Reshaping a helical minibinder for a fungal CYTH domain protein

A loop tryptophan is the most distinctive residue of this site, which also offers several acidic side chains and a small nonpolar patch. The target is a CYTH domain-containing protein from sordariomyceta, and its sequence, possibly just one domain, is: MKHMLIKAASEALILTAVMAADGPMVPDYEVHLLMNPSAVLGSDFKLTPTVLSTFAMPTTVTKINVQYLDTITEDFHVNGWSCRIRNVENKSGFDLTYKWRLPVNNGDINGALNTAFSDGWNSGQGNYDAQIDWLYSSQTLSIQRDYSASSQGYSGTDNPSEKDSRNMLEDNAPGMFDDWVSGGWGTDLLRSAVIYGPILTKRSTGTWNGLELDIEVWPIENSSGTGIEYLVEASFKTDDFDTASTLRDQLITLLQNNGWFLAESVSKEDLVMENYHPTS

The binder has 68 residues and two helices, and it starts as: MSRRDRRKEYRKLRRELFYLNFLIRPLRRRLAKSGGSGSSPALIYLILFLLVQYIRLFERFRALRASR

Co-folded model of the target and the binder:
Amino acid sequence: MKHMLIKAASEALILTAVMAADGPMVPDYEVHLLMNPSAVLGSDFKLTPTVLSTFAMPTTVTKINVQYLDTITEDFHVNGWSCRIRNVENKSGFDLTYKWRLPVNNGDINGALNTAFSDGWNSGQGNYDAQIDWLYSSQTLSIQRDYSASSQGYSGTDNPSEKDSRNMLEDNAPGMFDDWVSGGWGTDLLRSAVIYGPILTKRSTGTWNGLELDIEVWPIENSSGTGIEYLVEASFKTDDFDTASTLRDQLITLLQNNGWFLAESVSKEDLVMENYHPTS
Amino acid sequence: MSRRDRRKEYRKLRRELFYLNFLIRPLRRRLAKSGGSGSSPALIYLILFLLVQYIRLFERFRALRASR
């Protein structure tokens, strides 16, 4: 029932949008592959020297303190939205990200782009970036907008308080997010949003096959709050589908041959939202 | 319910709520365009049907979140 209703509504919306002046958004591609933490992290929970040398990575990392804001009932997340704040070591200001996500069904990227077009996403919205997030067994269309907010009054990798986080996100809320369900929906809900996180992540950056490759280590609280569940993700970006597809297969093979591959498809955001249980 | 079963139920409920919100949003916009007068009874009944399904799933989702 739900799949038939979604399909029928999407088809009707696509037909009515065919006469629009702007077309669907044109995405870039980012491949995300999980690595087995027990195979790639040492007893100090750092990437092993073999992993670092394989991808030409230095021993130094960039620390990135990440948090998400949503209501206790995940009102943004159940509408496909996320709000993220990051403090990136050695970068001025906080990174604010408003991201909308739509699953890609059975590799039908054009179908997802046309569905997003019917929801109001078009190529004339140049302040938003569209990307296909390509995991081991799934693809997601992500459309996001980024802002910078002053980090004055904060030091190191500290993230803003819940109050300051709400204010920063309210002050910068883009129209697609704020008016998604009804006028002011985003900012009204931000007033009661709570922090999921923070997670002090570490990014190693190297090269592989002529592309920049990142490996991020995320020490995420487990769902019971009794310990840490590490997530390790290798990623690279390209604007070409065939490059993304070919190099994704090669990276999977490389990770499998080294015994590093984790054959799962879960995003960092989804795991954080799943495991964290903020109150109030 | 085991932790693995709870994780699977959470992911299922979140996905189902997303699909319902995805369906309801354009229907609400059509209702708003009609201005309330001349609204199709079929559109109203469809929206109500989907809202009833949403409320049932949302209550299960909220209960699952609270029980962790």

All structures and shifts in binding here come from computation, not experiment. Each candidate is made from, and compared with, the best design so far, called the incumbent. Changed residues always belong to the binder, and the partners they touch belong to the target.

What does Phe58Asn/Phe61Tyr do on the second helix, where Phe58 rests on the target's Thr73 and Phe61 on Glu74 and Val78? Predicted binding is weaker, so the starting design stays. Tyr61 keeps its packing and adds a hydrogen bond to Glu74, but Asn58 loses contact. The new bond may not repay the lost nonpolar packing, though neither change is tested alone.

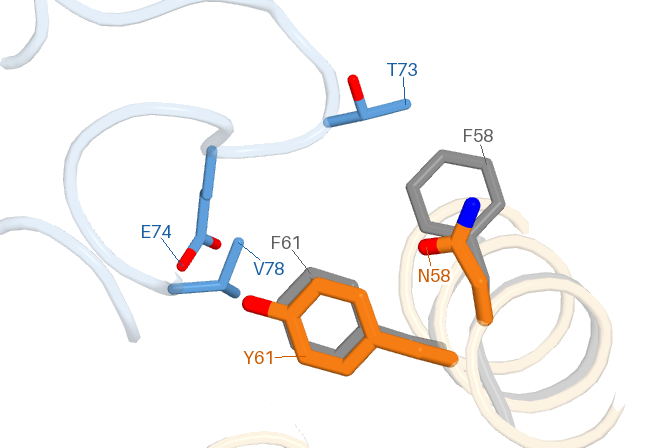
Phe61Tyr and Phe58Asn, with old side chains gray and new ones orange, beside target Thr73, Glu74 and Val78 in blue. Dashes in these pictures mark polar contacts in a single prediction; the discussion ignores those that don't recur across predictions.

Arg6 and Leu50 have no steady partner, Arg62 touches Thr73, and Arg65 forms a salt bridge with Glu74 and hydrogen bonds to Tyr196 and the backbones of Ile72, Met273 and Tyr276. How does Arg6Tyr/Leu50Ala/Arg62Met/Arg65Lys fare? It is expected to enhance affinity and becomes the incumbent. Tyr6 lies against Ser223 and His277, hydrogen bonding to His277 and the Glu274 backbone. Met62 still touches Thr73, Lys65 keeps only Glu74, and Ala50 makes no contact. The tyrosine's new foothold plausibly outweighs the bonds lost at position 65, but the four changes share the credit.

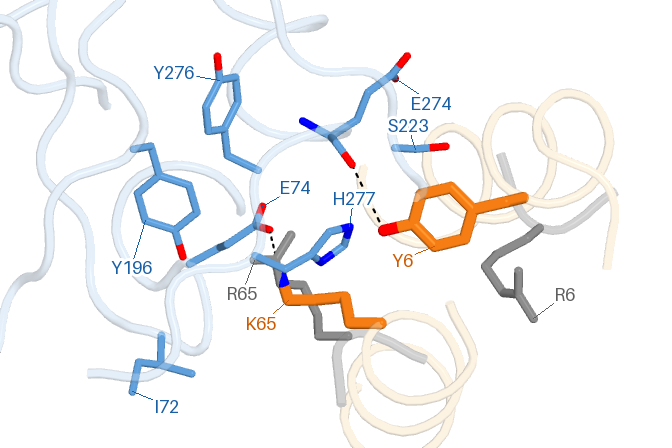
Arg65Lys and Arg6Tyr with target Ile72, Glu74, Tyr196, Ser223, Glu274, Tyr276 and His277.

On the first helix, Arg14 leans on His77 and hydrogen bonds to its backbone, while Leu23 has no partner. What follows from Arg14Tyr/Leu23Glu? Predicted binding is about the same, and the incumbent stays. Tyr14 gives up the hydrogen bond but covers both His77 and Val78, and Glu23 stays off the target. Added packing may balance the lost bond.

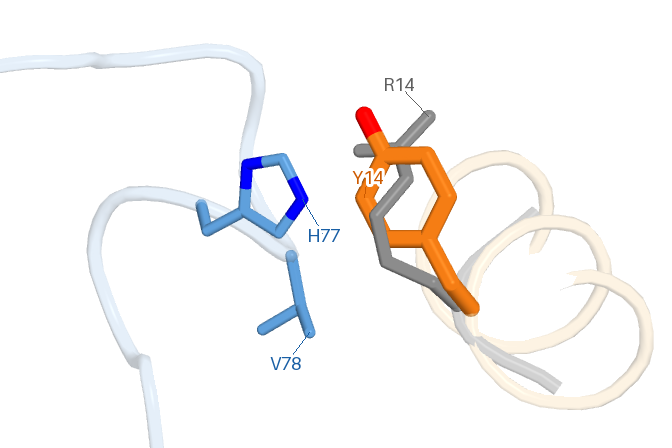
Arg14Tyr with target His77 and Val78.

What happens with Arg3Asp/Phe58Met, given that Arg3 touches the loop residues Asn222 and Ser224, and Phe58 touches Thr73? Predicted binding is stronger, and both changes are carried forward. Asp3 hydrogen bonds to Ser223, and Met58 preserves the Thr73 contact. Elsewhere, binder Met62 reaches Ile72 and Arg25 regains a bond to the Asp119 backbone, while Tyr6 loses its backbone bond. A short hydrogen bond acceptor may suit the serine, and methionine keeps packing that asparagine lost, but their contributions cannot be separated.

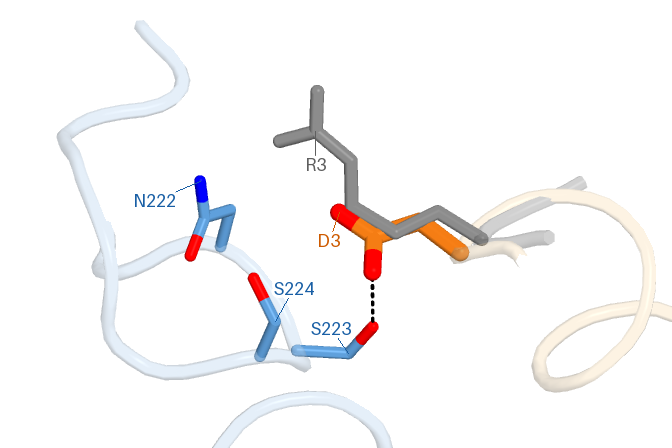
Arg3Asp with target Asn222, Ser223 and Ser224.

Arg14 holds His77, and Arg29, farther along the first helix, touches Val181 and hydrogen bonds to the backbones of Asp179 and Trp180. Where does Arg14Leu/Arg29Lys lead? The pair is expected to hurt and is dropped. Leu14 sits against His77 and Val78 without a hydrogen bond, and Lys29 has no lasting contact. Giving up backbone bonds in two places at once may be the cost.

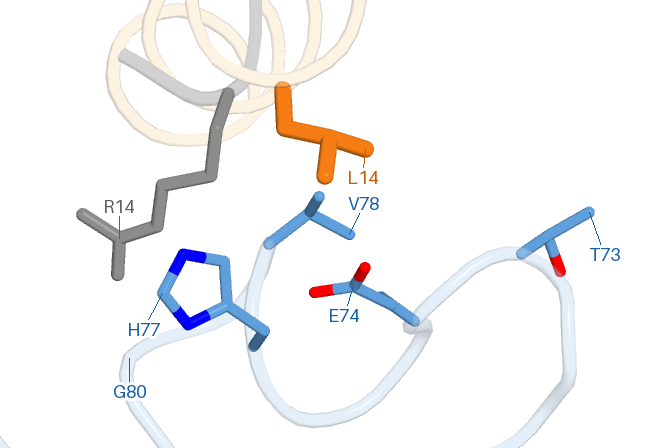
Arg14Leu with target Thr73, Glu74, His77, Val78 and Gly80.

Tyr10 hydrogen bonds to Glu74, Arg11 pairs with Glu274, Arg25 pairs with Asp119 and lies on Trp180, and the terminal Arg68 touches Ser223, Ser224 and His277. What comes of Tyr10Asn/Arg11Asp/Arg25Lys/Arg68Ala? Predicted binding is far weaker, and the incumbent stands. No reliable bound arrangement emerges, so the new contacts are unknown. Asp11 would put negative charge near Glu274, a likely penalty on top of shortening three other contact residues.

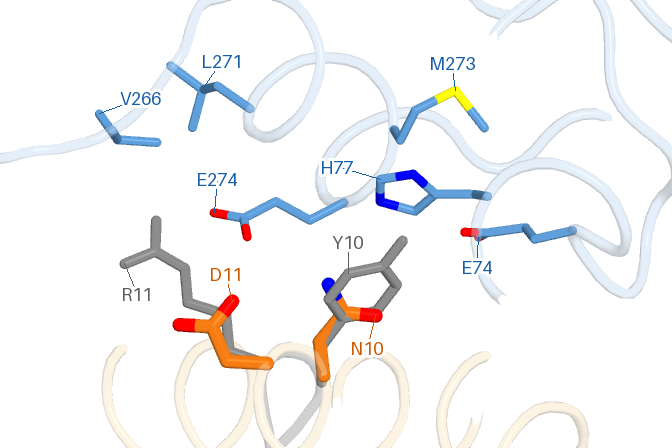
Arg11Asp and Tyr10Asn, laid onto the incumbent's pose, with target Glu74, His77, Val266, Leu271, Met273 and Glu274.

How about Tyr10His/Arg11Leu/Leu17Phe/Arg25Ala, which alters those same partners of Glu74, Glu274 and Asp119, plus the leucine resting on Val78? It is expected to reduce affinity greatly and is set aside. The binder cannot be placed with confidence. Neither leucine nor alanine can form a salt bridge, so lost charge pairing is a reasonable suspect.

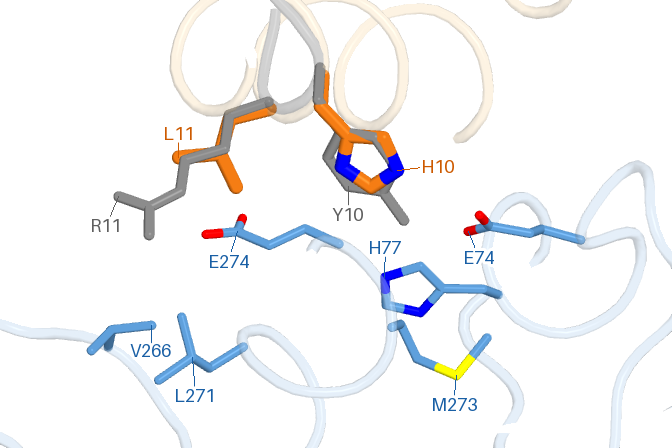
Tyr10His and Arg11Leu, overlaid on the incumbent's pose, with target Glu74, His77, Val266, Leu271, Met273 and Glu274.

Along the first helix, Leu17 meets Val78, Phe18 covers Asn79, Gly80, Leu102 and Pro103, Phe22 touches Thr115 and Asp119, and Arg28 touches Val181. What does Leu17Glu/Phe18Gln/Phe22Asp/Arg28Leu do? Predicted binding is much weaker, and the candidate is discarded. Its position on the target is uncertain. Polar groups are costly to strip of water against nonpolar surface, and Asp22 may also repel the target's Asp119.

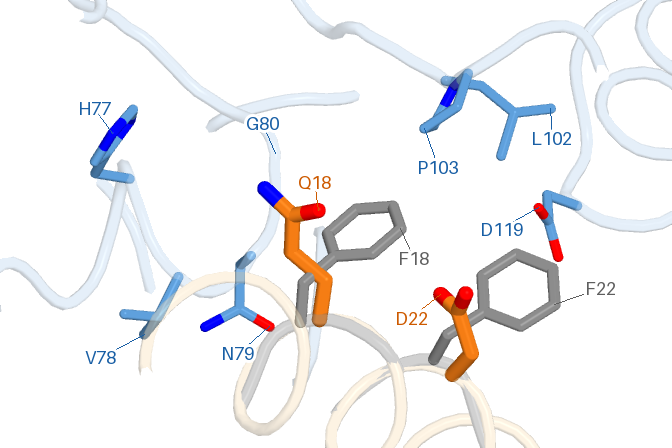
Phe18Gln and Phe22Asp, laid onto the incumbent's pose, with target His77, Val78, Asn79, Gly80, Leu102, Pro103 and Asp119.

With Phe22 against Thr115 and Asp119, and Ala42 out of contact on the second helix, what is the effect of Phe22Met/Ala42Arg? Expected affinity is essentially unchanged, so neither is kept. Met22 settles against Trp100 instead, and Arg42 finds no partner. One nonpolar contact seems able to replace another here.

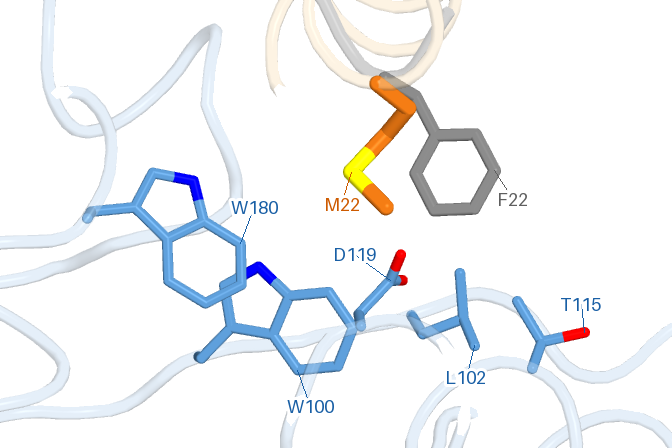
Phe22Met with target Trp100, Leu102, Thr115, Asp119 and Trp180.

What if Arg14Leu/Phe22Met replaces both the arginine on His77 and the ring on Thr115 and Asp119? Predicted binding stays about level, and the incumbent remains. Leu14 contacts His77 and Val78, while Met22 only grazes Trp100 and Asp119. Binder Tyr10 gains a hydrogen bond to His77, and Tyr6 one to the Glu274 backbone, which may compensate. This suggests that Leu14 alone does not account for the earlier loss alongside Lys29.

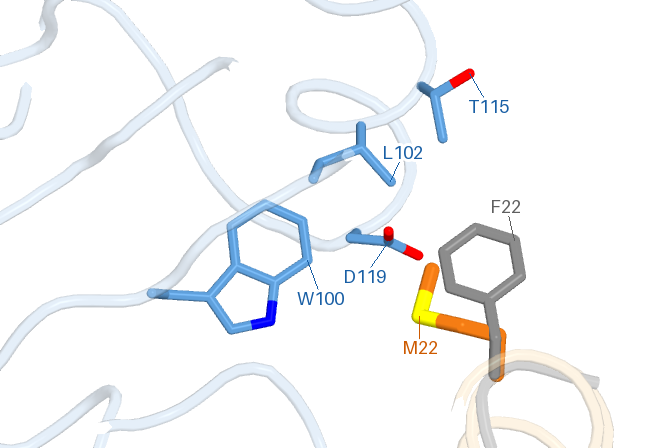
Phe22Met with target Trp100, Leu102, Thr115 and Asp119.

Arg7 forms salt bridges with Glu229 and Glu274, Arg25 with Asp119, and Lys65 with Glu74, while Arg14 holds His77. How does Arg7Phe/Arg14Thr/Arg25Asn/Lys65Leu compare? It is expected to hurt severely and goes no further. There is no trustworthy model of the complex, but removing four positive charges that face an acidic site is the probable cause.

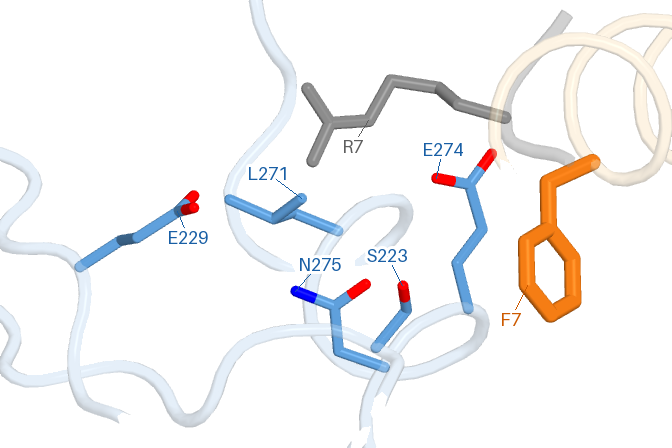
Arg7Phe with target Ser223, Glu229, Leu271, Glu274 and Asn275.

Asp3 and Arg68 both hydrogen bond to Ser223, Arg7 pairs with Glu229 and Glu274, and Arg25 engages Asp119 and Trp180. What results from Asp3Leu/Arg7His/Arg25Val/Arg68His? Predicted binding is weaker, so the incumbent stays. Leu3 merely brushes Ser223 and Ser224, His7 hydrogen bonds to Glu274 and Asn275, Val25 touches Val181, and His68 keeps the Ser223 bond. These contacts probably fall short of the salt bridges lost at positions 7 and 25.

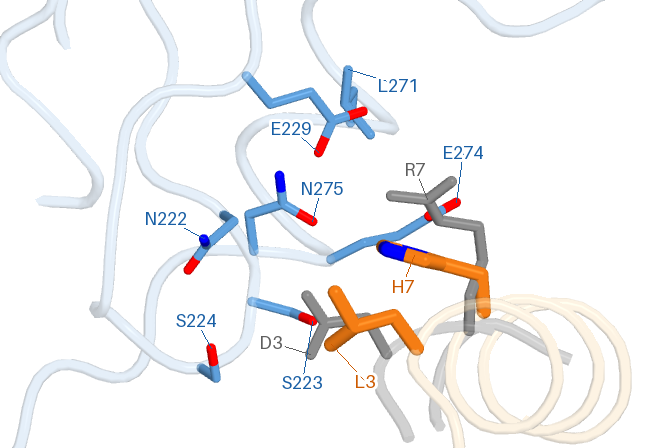
Arg7His and Asp3Leu with target Asn222, Ser223, Ser224, Glu229, Leu271, Glu274 and Asn275.

Phe18 covers the patch around Leu102, Asn21 touches Asn79 and hydrogen bonds to the Val78 backbone, and Arg25 and Lys65 pair with Asp119 and Glu74. What about Phe18Val/Asn21Asp/Arg25Met/Lys65Arg? The set is expected to reduce affinity sharply and is rejected. No dependable pose is found. Valine may be too small for the patch, aspartate cannot donate a hydrogen bond as asparagine does, and methionine has no charge to offer Asp119.

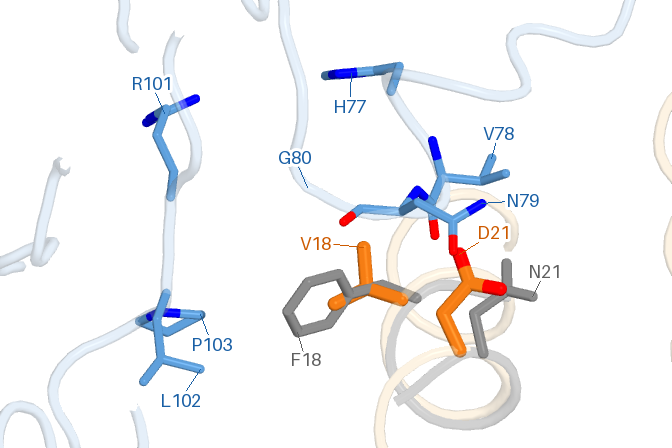
Phe18Val and Asn21Asp, overlaid on the incumbent's pose, with target His77, Val78, Asn79, Gly80, Arg101, Leu102 and Pro103.

How does Asp3Lys/Arg7Ile/Arg25Gln/Arg68Met perform, replacing the two residues bonded to Ser223 and the arginines paired with Glu229, Glu274 and Asp119? Predicted binding is far weaker, and nothing is carried forward. Lys3 picks up a salt bridge with Glu229, Ile7 rests on Glu274, Gln25 holds Trp180 but not Asp119, and Met68 keeps its packing without the hydrogen bond. Lost charge pairing at positions 7 and 25 is again suspect, though the contacts do not explain why this fares worse than the histidine-bearing candidate at the same positions.

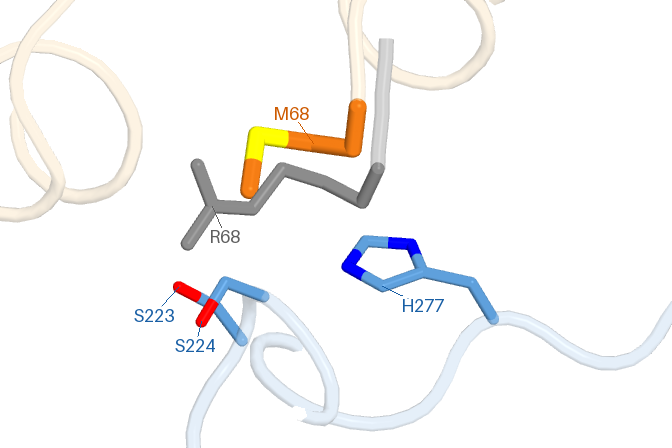
Arg68Met with target Ser223, Ser224 and His277.

Asp3 bonds to Ser223, Leu17 and Asn21 converge on Val78, and Lys65 pairs with Glu74. What does Asp3Tyr/Leu17Glu/Asn21His/Lys65Ala bring? It is expected to hurt greatly, leaving the incumbent in place. The bound geometry is unresolved. A charge beside nonpolar Val78 and the loss of the lysine's salt bridge could both contribute.

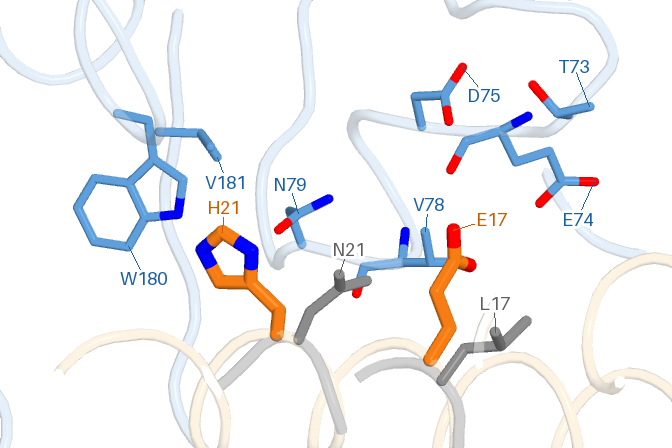
Asn21His and Leu17Glu, laid onto the incumbent's pose, with target Thr73, Glu74, Asp75, Val78, Asn79, Trp180 and Val181.

What is the result of Phe22Met/Arg29Lys, where Phe22 touches Thr115 and Asp119, and Arg29 holds Asp179, Trp180 and Val181? Predicted binding hardly moves, and the pair is not adopted. Met22 again finds Trp100, and this time Lys29 keeps a bond to the Asp179 backbone. Lysine thus seems tolerable here, at least while binder Arg14 is present.

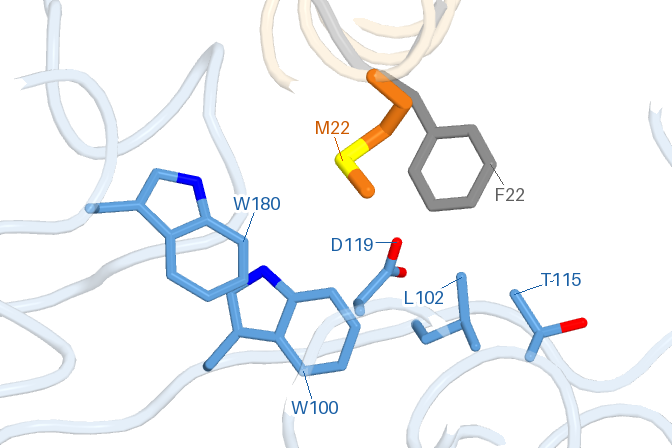
Phe22Met with target Trp100, Leu102, Thr115, Asp119 and Trp180.

Arg7 pairs with Glu229 and Glu274, Pro26 has no partner, Met62 touches Ile72 and Thr73, and Lys65 pairs with Glu74. How does Arg7Lys/Pro26Ser/Met62Asn/Lys65Arg turn out? It is expected neither to help nor to hurt appreciably, so the incumbent stays. Lys7 and Arg65 preserve the salt bridges, Arg65 adds a bond to the Ile72 backbone, Asn62 touches only Thr73, and Ser26 stays clear. Binder Arg29 loses its backbone bonds. Charge appears to matter more at positions 7 and 65 than which basic residue supplies it.

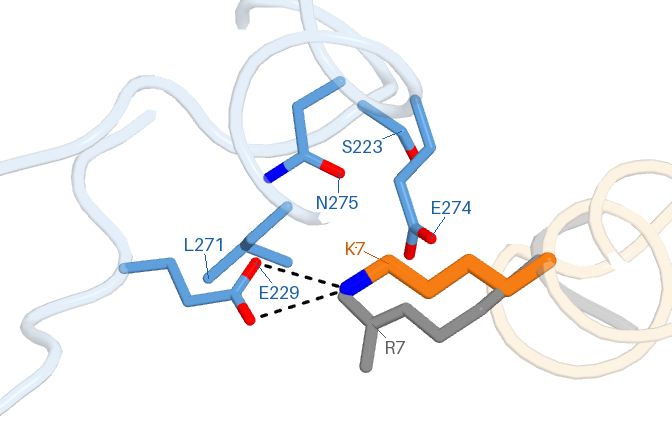
Arg7Lys with target Ser223, Glu229, Leu271, Glu274 and Asn275.

The best design overall is the fourth candidate, which carries Arg3Asp/Arg6Tyr/Leu50Ala/Phe58Met/Arg62Met/Arg65Lys. Its predicted binding is stronger than that of the start, and its interface is modelled with confidence. Its sequence is: MSDRDYRKEYRKLRRELFYLNFLIRPLRRRLAKSGGSGSSPALIYLILFALVQYIRLMERFMALKASR

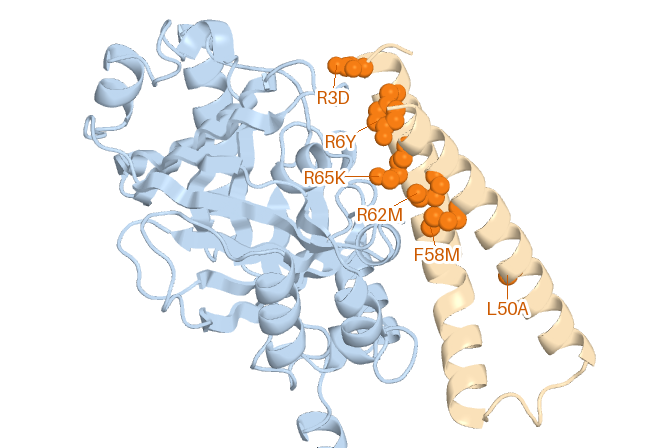
The whole final complex, with the target pale blue, the binder pale orange and side chains that differ from the start as orange spheres.

The predictions favor a binder that meets this target's acids with positive charge: position 7 facing Glu229 and Glu274, 11 facing Glu274, 25 facing Asp119 and Trp180, and 65 facing Glu74. Lysine or arginine serves at 7 and 65. Arginine is the safest choice at 25, since every candidate replacing it has weaker predicted binding, although always with other changes present.

Between these charges, the favored designs keep Tyr10 bonded to Glu74, Leu17 on Val78, Phe18 over Leu102 and Pro103, and Asn21 bonded to the target backbone. The predicted gains come in groups that include Tyr6 against His277, Asp3 at Ser223, and methionines at 58 and 62 on Thr73. Binder positions 14, 22 and 29 allow some freedom, accepting tyrosine or leucine at 14, methionine at 22 and lysine at 29. The predictions argue against combining Leu14 with Lys29, removing several salt bridges at once, or placing acidic residues along the contact face from position 11 to 22.